Designing a minibinder against a CHAD domain-containing protein

The target is a CHAD domain-containing protein from Macrostomum lignano.

Target sequence: MDAGLADSLHRLAADCSAVVALLDRRRRLAASLEAASARLRRARQPSEEADAAKARLAAFHRLNEVTDVARLELLGFRKRWLLALCGRLVDTGEMRIRHARSQVQLLEETIDKLRND

Starting binder sequence: LEEEFNDIFIEAIEAMASAVEKLAKIKKDNPDNKKVVKLAKKLMKLLEAEAKDLTKTFGGYLNDDAKKAVKKFEKIFKKAMA

Predicted starting complex, target first:
Amino acid sequence: MDAGLADSLHRLAADCSAVVALLDRRRRLAASLEAASARLRRARQPSEEADAAKARLAAFHRLNEVTDVARLELLGFRKRWLLALCGRLVDTGEMRIRHARSQVQLLEETIDKLRND
Amino acid sequence: LEEEFNDIFIEAIEAMASAVEKLAKIKKDNPDNKKVVKLAKKLMKLLEAEAKDLTKTFGGYLNDDAKKAVKKFEKIFKKAMA
Repeated sequence: MDAGLADSLHRLAADCSAVVALLDRRRRLAASLEAASARLRRARQPSEEADAAKARLAAFHRLNEVTDVARLELLGFRKRWLLALCGRLVDTGEMRIRHARSQVQLLEETIDKLRND
Repeated sequence: LEEEFNDIFIEAIEAMASAVEKLAKIKKDNPDNKKVVKLAKKLMKLLEAEAKDLTKTFGGYLNDDAKKAVKKFEKIFKKAMA
């Protein structure tokens, strides 16, 4: 595996770790919103109700903000992920073509499939 | 959001499975060409290693459809390497 391909794998691993961290953060904020909602349902006095409603609204906005950011990051991640897969196969195929010319047509079929997906 | 992630994951796994099927056909069509067979097997093993790594990394976030896609990929990979 070439050094350039190894660098691509390191970047992909870092991207995957960042996506997991973002999904983890969103799950925690969803749990915070549920906890705030439960607090509002338990409120018995107007002051408790007002405080709980304010907390729920804040939790709702935090979850929505993270969700909006996460959706954009996932779209970017999809592009990079598909390009990284294609790039790995193309780089490997090009190296092998130089050493085994009879393999060119077979590798080109594989590369075309990945590029068109 | 997690549903959207799972759709992206399934898309990637299915693209990898399709690549394995193409490589398997190339291997099957050139059984006496040792260089072609060896290269096709190497590329398929790379794809299977990637599928395993992705599944491990995202495990707690994979829904039933994503898990089914991984199982289908592994089945396709095993058939291709036979």

All structures and outcomes here are model predictions, and none has been checked by experiment.

Problem: What do the binder mutations E2K, F5M, F9Y and N30G do to the starting design?

Solution: They are predicted to weaken binding greatly, so the start remains the running best. E2 formed a salt bridge with target R27, while F5 and F9 lay against target V19, L23, L74 and W81. Lysine might repel R27, but no reliable pose emerges to show this.

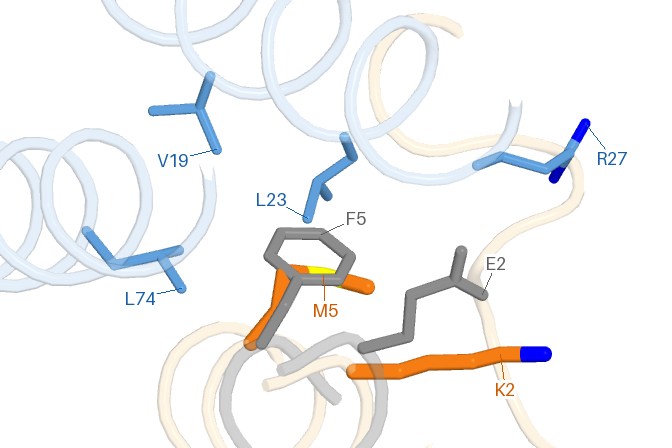
F5M and E2K near target V19, L23, R27 and L74, with old side chains gray, new ones orange and target residues blue. Here and below, any dashes link polar atoms that lie close in one sampled model; the discussion ignores those that don't recur across predictions.

Problem: How does the binder fare with A15L and F58W?

Solution: The modelled interface deteriorates. A15 had no stable contact, whereas F58 rested on target C16, V19 and V20. Tryptophan may be too bulky there, though the pose is too uncertain to tell.

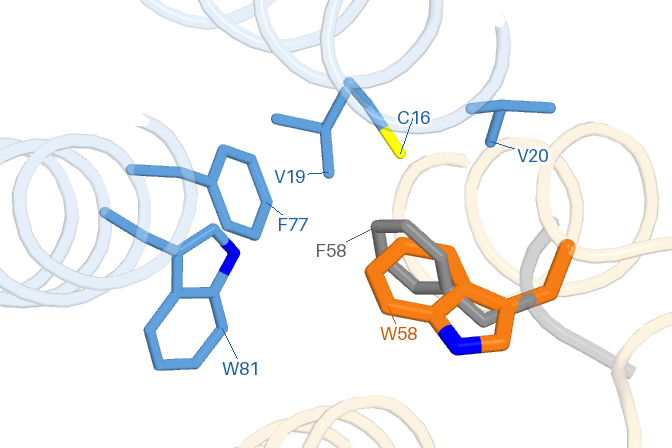
F58W near target C16, V19, V20, F77 and W81.

Problem: What follows from L46A and Y61L in the second helix?

Solution: Predicted binding weakens sharply, and the binder cannot be placed reliably. L46 touched target M1, and Y61 hydrogen-bonded to target D24 and the L23 backbone. Leucine lacks a polar group for such bonds, which may contribute.

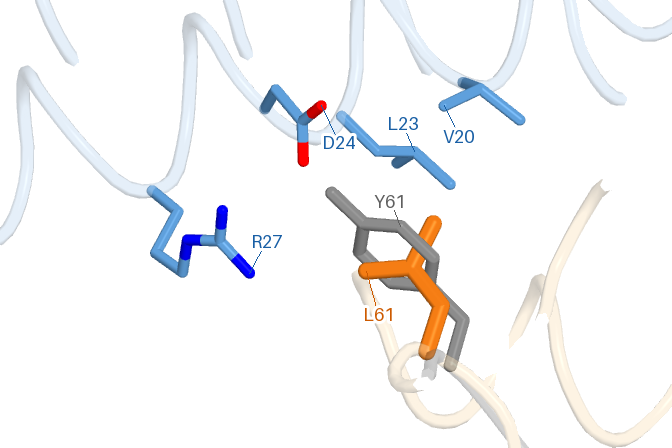
Y61L near target V20, L23, D24 and R27.

Problem: What happens when F5M is paired with E50V?

Solution: The modelled interface is about as good as before, and the start is retained. M5 keeps target L74 but loses V19 and L23, while V50 settles against target L9, which glutamate only grazed. Gains and losses may cancel.

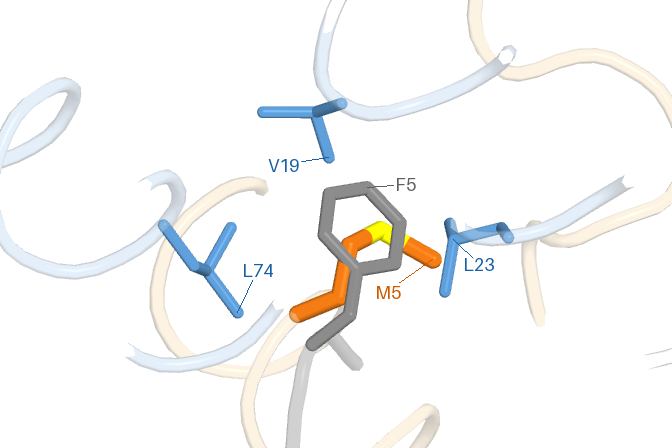
F5M near target V19, L23 and L74.

Problem: What is the effect of E4N, L23Q, I26V and L39Q?

Solution: The candidate is predicted to bind more weakly. Binder E4 paired with target R71, and L39 leaned on target R96. Binder L23 and I26 had no lasting contacts, though changing them could disturb the fold. Without a dependable pose, the cause stays open.

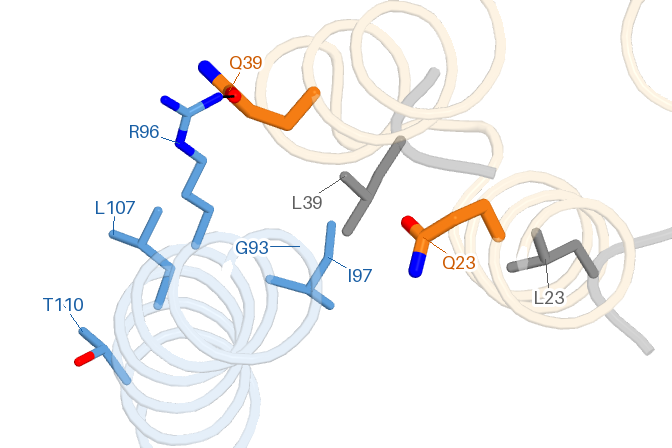
L39Q and L23Q near target G93, R96, I97, L107 and T110.

Problem: How do E2D and I8V affect the first helix?

Solution: They worsen the modelled interface and leave the pose uncertain. Both shorten a side chain, so D2 may struggle to reach target R27, and V8 may cover less of target L74, R78 and W81.

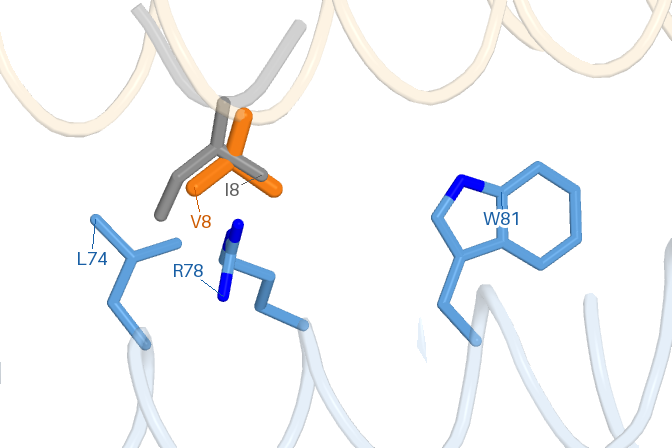
I8V near target L74, R78 and W81.

Problem: And if E2D comes with K22Q?

Solution: Predicted binding weakens, again with no trustworthy pose. Binder K22 had no regular partner on the target, so suspicion falls on the shared E2D and its reach to target R27, although it is never tried alone.

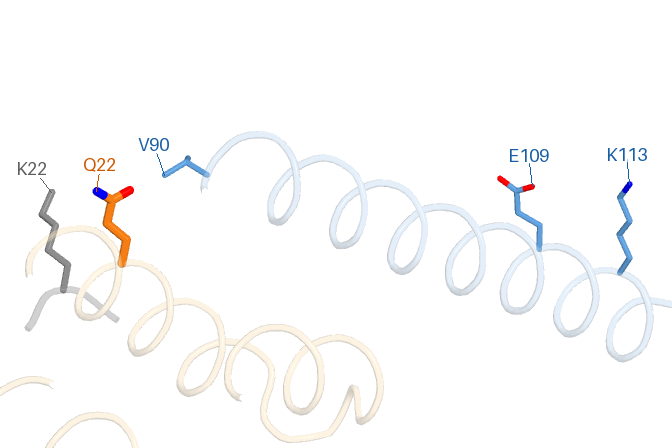
K22Q near target V90, E109 and K113.

Problem: What do M16L and E50Q bring?

Solution: The modelled interface improves, making this the running best. Binder residue 16 moves from target L85 to W81, whose broad ring suits a leucine. Q50 only brushes target L9 and W81, but removing a charge beside these nonpolar residues may help.

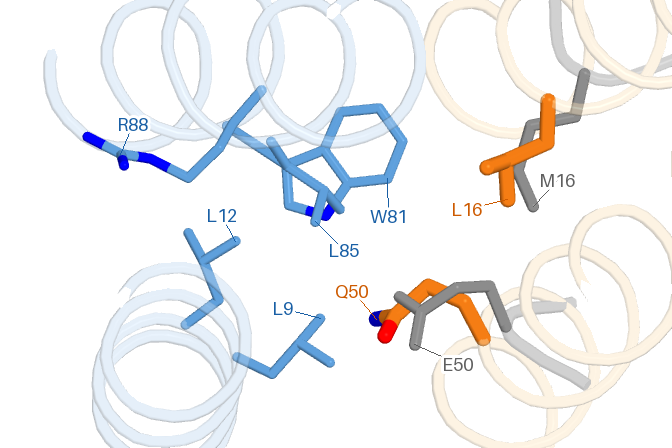
E50Q and M16L near target L9, L12, W81, L85 and R88.

Problem: How does the running best respond to I8M and A19L?

Solution: Binding is predicted to weaken, and both are dropped. M8 holds target L74 and R78 but loses F77, while L19 gains packing against target L89 and V90. This exchange does not clearly explain the decline.

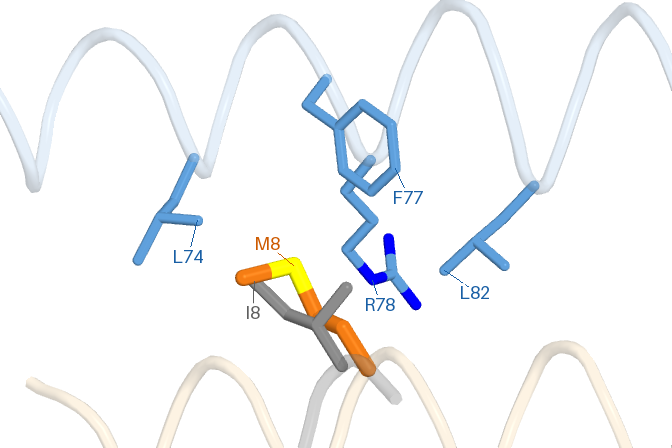
I8M near target L74, F77, R78 and L82.

Problem: What comes of L16H and L46M?

Solution: Predicted binding is essentially unchanged, and neither is kept. The more polar H16 only skims target W81, while M46 adds target L5 to its contact with M1, perhaps compensating.

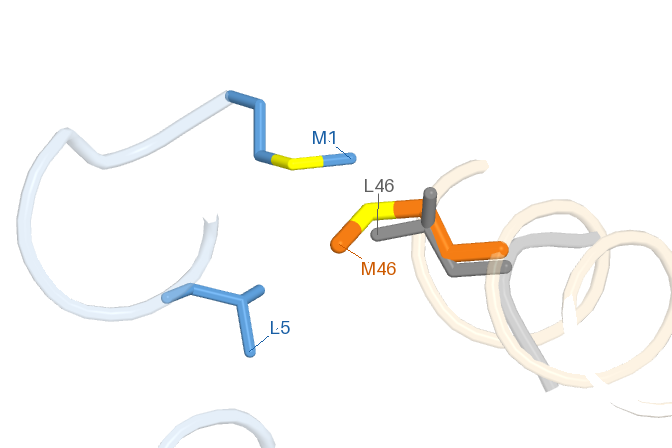
L46M near target M1 and L5.

Problem: What if L46M is combined with F58L?

Solution: The modelled interface deteriorates badly. M46 touches target L5 but no longer M1. L58 loses target V19 and hardly reaches C16 and V20. Since L46M was tolerated in the previous candidate, losing the aromatic ring is the likelier cause.

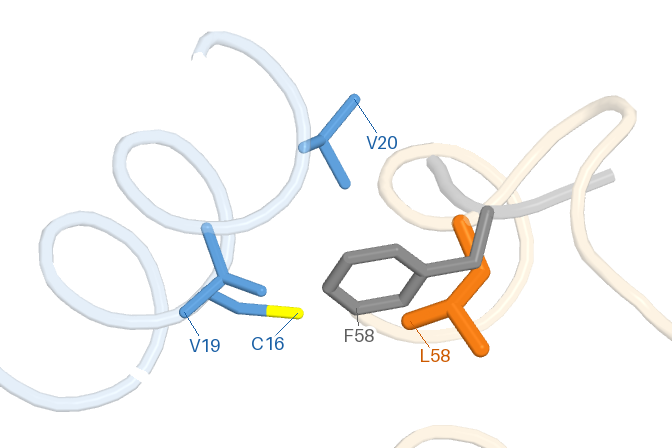
F58L near target C16, V19 and V20.

Problem: Where do F5M, I8A, Q50V and T57Y lead?

Solution: They are predicted to weaken binding. M5 keeps its partners, V50 meets target W81 and Y57 adds target A13. However, A8 loses target L74, and binder G60 loses its backbone hydrogen bond to target R27. No single mutation can be blamed.

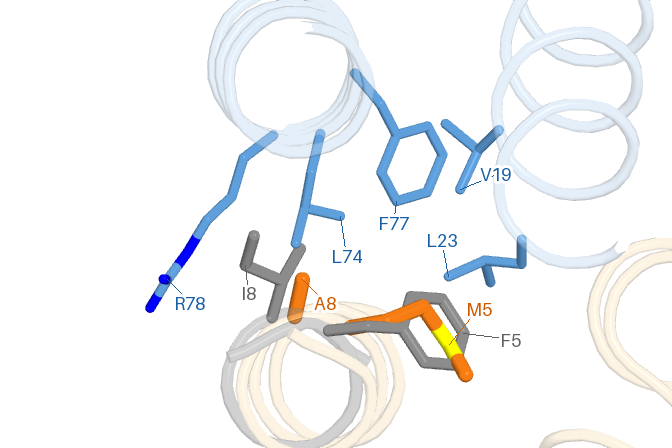
I8A and F5M near target V19, L23, L74, F77 and R78.

Problem: What do D53I and T57S change?

Solution: They are predicted to strengthen binding, and both join the running best. D53 had no steady partner, but I53 lies against target L9, L12 and A13, while S57 preserves the contact with target C16. Covering that hydrophobic patch probably explains the gain, though the mutations are not separated.

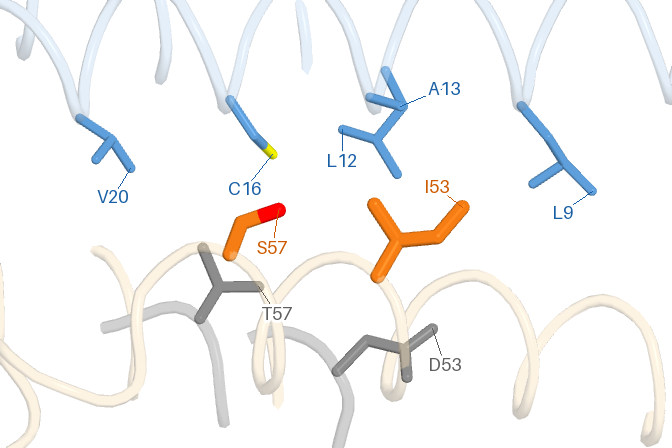
D53I and T57S near target L9, L12, A13, C16 and V20.

Problem: How do L1F and G60D perform together?

Solution: The modelled interface gets worse, so the pair is set aside. F1 adds target L23 and T67 to the leucine's partners, R26, A70, R71 and L74, and D60 keeps the backbone bond to target R27. Binder E11 loses target L82, but the contacts offer little explanation.

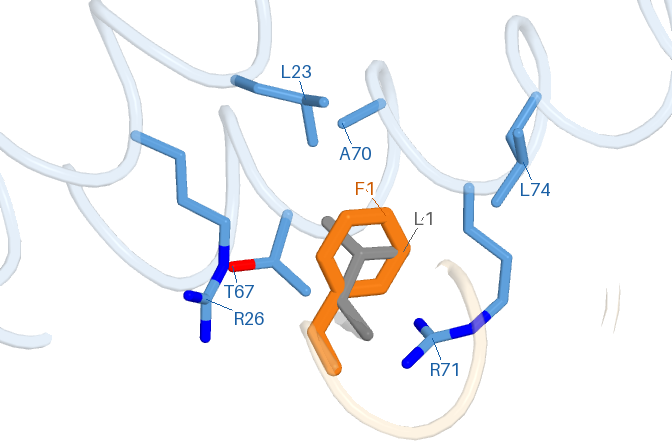
L1F near target L23, R26, T67, A70, R71 and L74.

Problem: What about L1F and G60D together with I8G and Q50D?

Solution: Predicted binding strengthens, and all four enter the running best. F1 and D60 make the same contacts as in the previous candidate, and G8 nearly leaves the interface. D50 gains a hydrogen bond to target W81 and a salt bridge with R88. The pose shifts, and binder E2 switches from target R27 to R26. I8G, Q50D or both make the difference, plausibly through those new polar bonds.

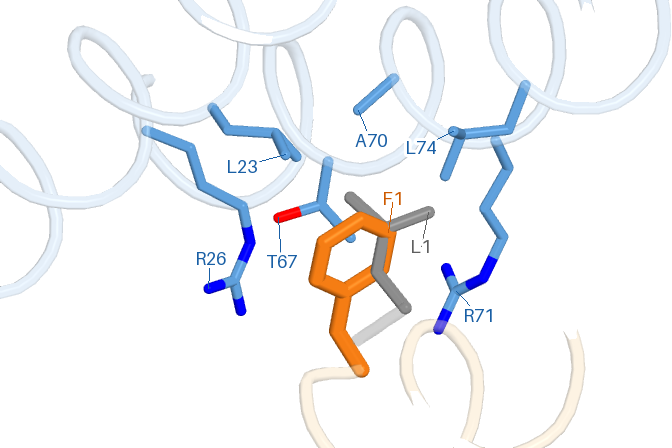
L1F near target L23, R26, T67, A70, R71 and L74.

Problem: What results from K35E and D50V?

Solution: The modelled interface deteriorates. Binder residue 35, previously free, only grazes target A100. V50 still touches target L12 but cannot bond to W81 or R88, and binder A12 and L16 also lose W81. This supports an anchoring role for the aspartate.

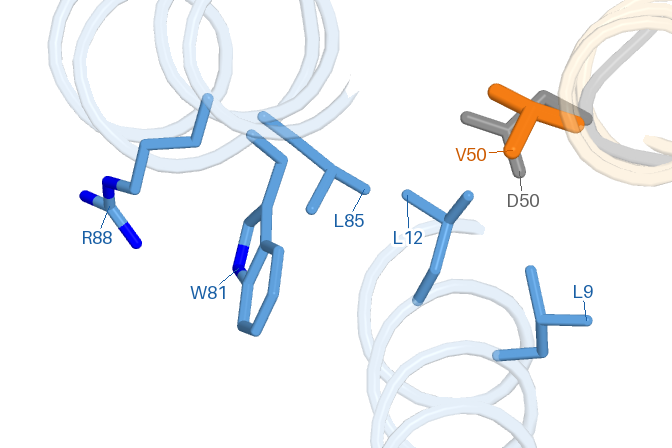
D50V near target L9, L12, W81, L85 and R88.

Problem: How do A12M and L46I play out?

Solution: The pair is predicted to strengthen binding and is carried into the running best. The longer M12 reaches beyond target W81 to F77 and R78, and I46 adds target R88 to L5, L89 and T92. Fuller packing seems to outweigh the loss of the backbone bond from binder D60 to target R27.

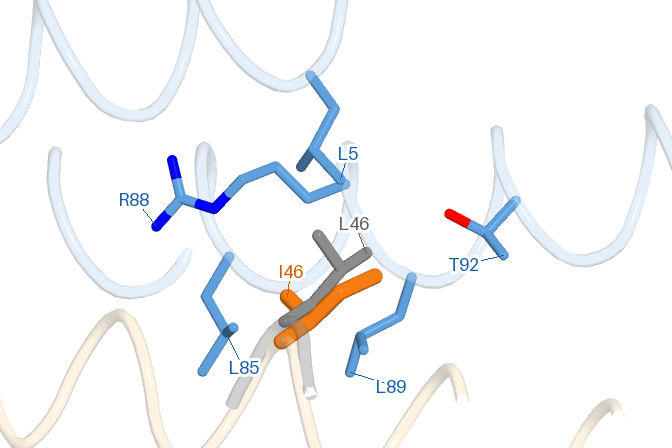
L46I near target L5, L85, R88, L89 and T92.

Problem: What happens with I46V and F58S?

Solution: Predicted binding falls steeply. V46 retains only target L5. F58 spanned target C16, V19, V20, L23 and F77, whereas serine scarcely touches C16 and V20. Both smaller side chains probably leave hydrophobic surface uncovered.

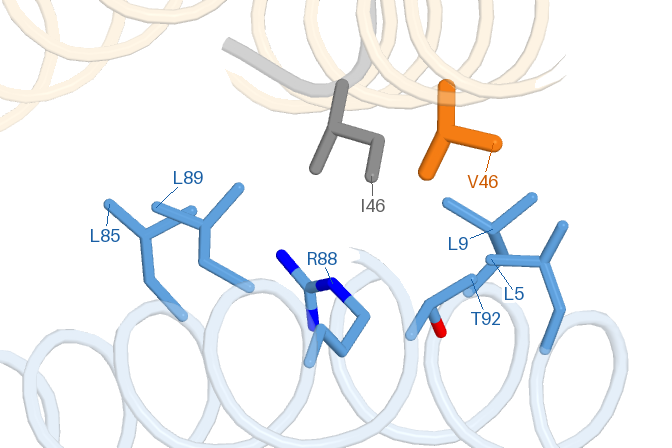
I46V near target L5, L9, L85, R88, L89 and T92.

Problem: What is the result of E4N and Y61H?

Solution: The modelled interface holds about level, so the running best stands. N4 gives up the salt bridge with target R71. H61 loses tyrosine's bonds to the target backbone but hydrogen-bonds to D24 and R27, and binder D60 gains a salt bridge with R27, perhaps balancing the losses.

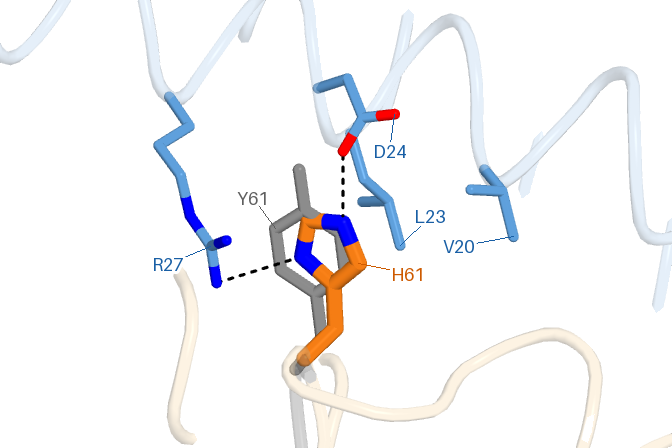
Y61H near target V20, L23, D24 and R27.

The best design overall is the candidate that introduced A12M and L46I. It carries L1F, I8G, A12M, M16L, L46I, E50D, D53I, T57S and G60D relative to the start, and is predicted to bind far more strongly, with a confidently modelled interface.

Final binder sequence: FEEEFNDGFIEMIEALASAVEKLAKIKKDNPDNKKVVKLAKKLMKILEADAKILTKSFGDYLNDDAKKAVKKFEKIFKKAMA

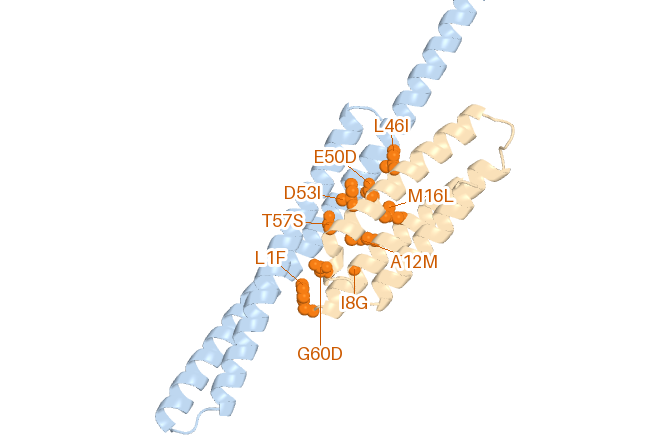
The final complex, with the target pale blue, the binder pale orange and side chains that differ from the start as orange spheres.

The predictions favor a binder that lays hydrophobic side chains along the target's helices. Phenylalanine at binder position 58 covers target C16, V19, V20, L23 and F77, and isoleucine at 53 covers target L9, L12 and A13. Isoleucine at 46 suits target L5, L89 and T92, while methionine at 12 and leucine at 16 meet target W81. F1 and F5 lie on target L23 and L74, though their rings are less clearly needed.

The favored polar anchors are aspartate at binder position 50, facing target W81 and R88, glutamate at 2, near target R26 and R27, and a hydrogen-bonding ring at 61, tyrosine or histidine, beside target D24. The predictions argue against replacing F58, shrinking residue 46 to valine or alanine, changing E2, or trading D50 or Y61 for a purely hydrophobic residue. Because every candidate combines mutations, these individual preferences remain inferences.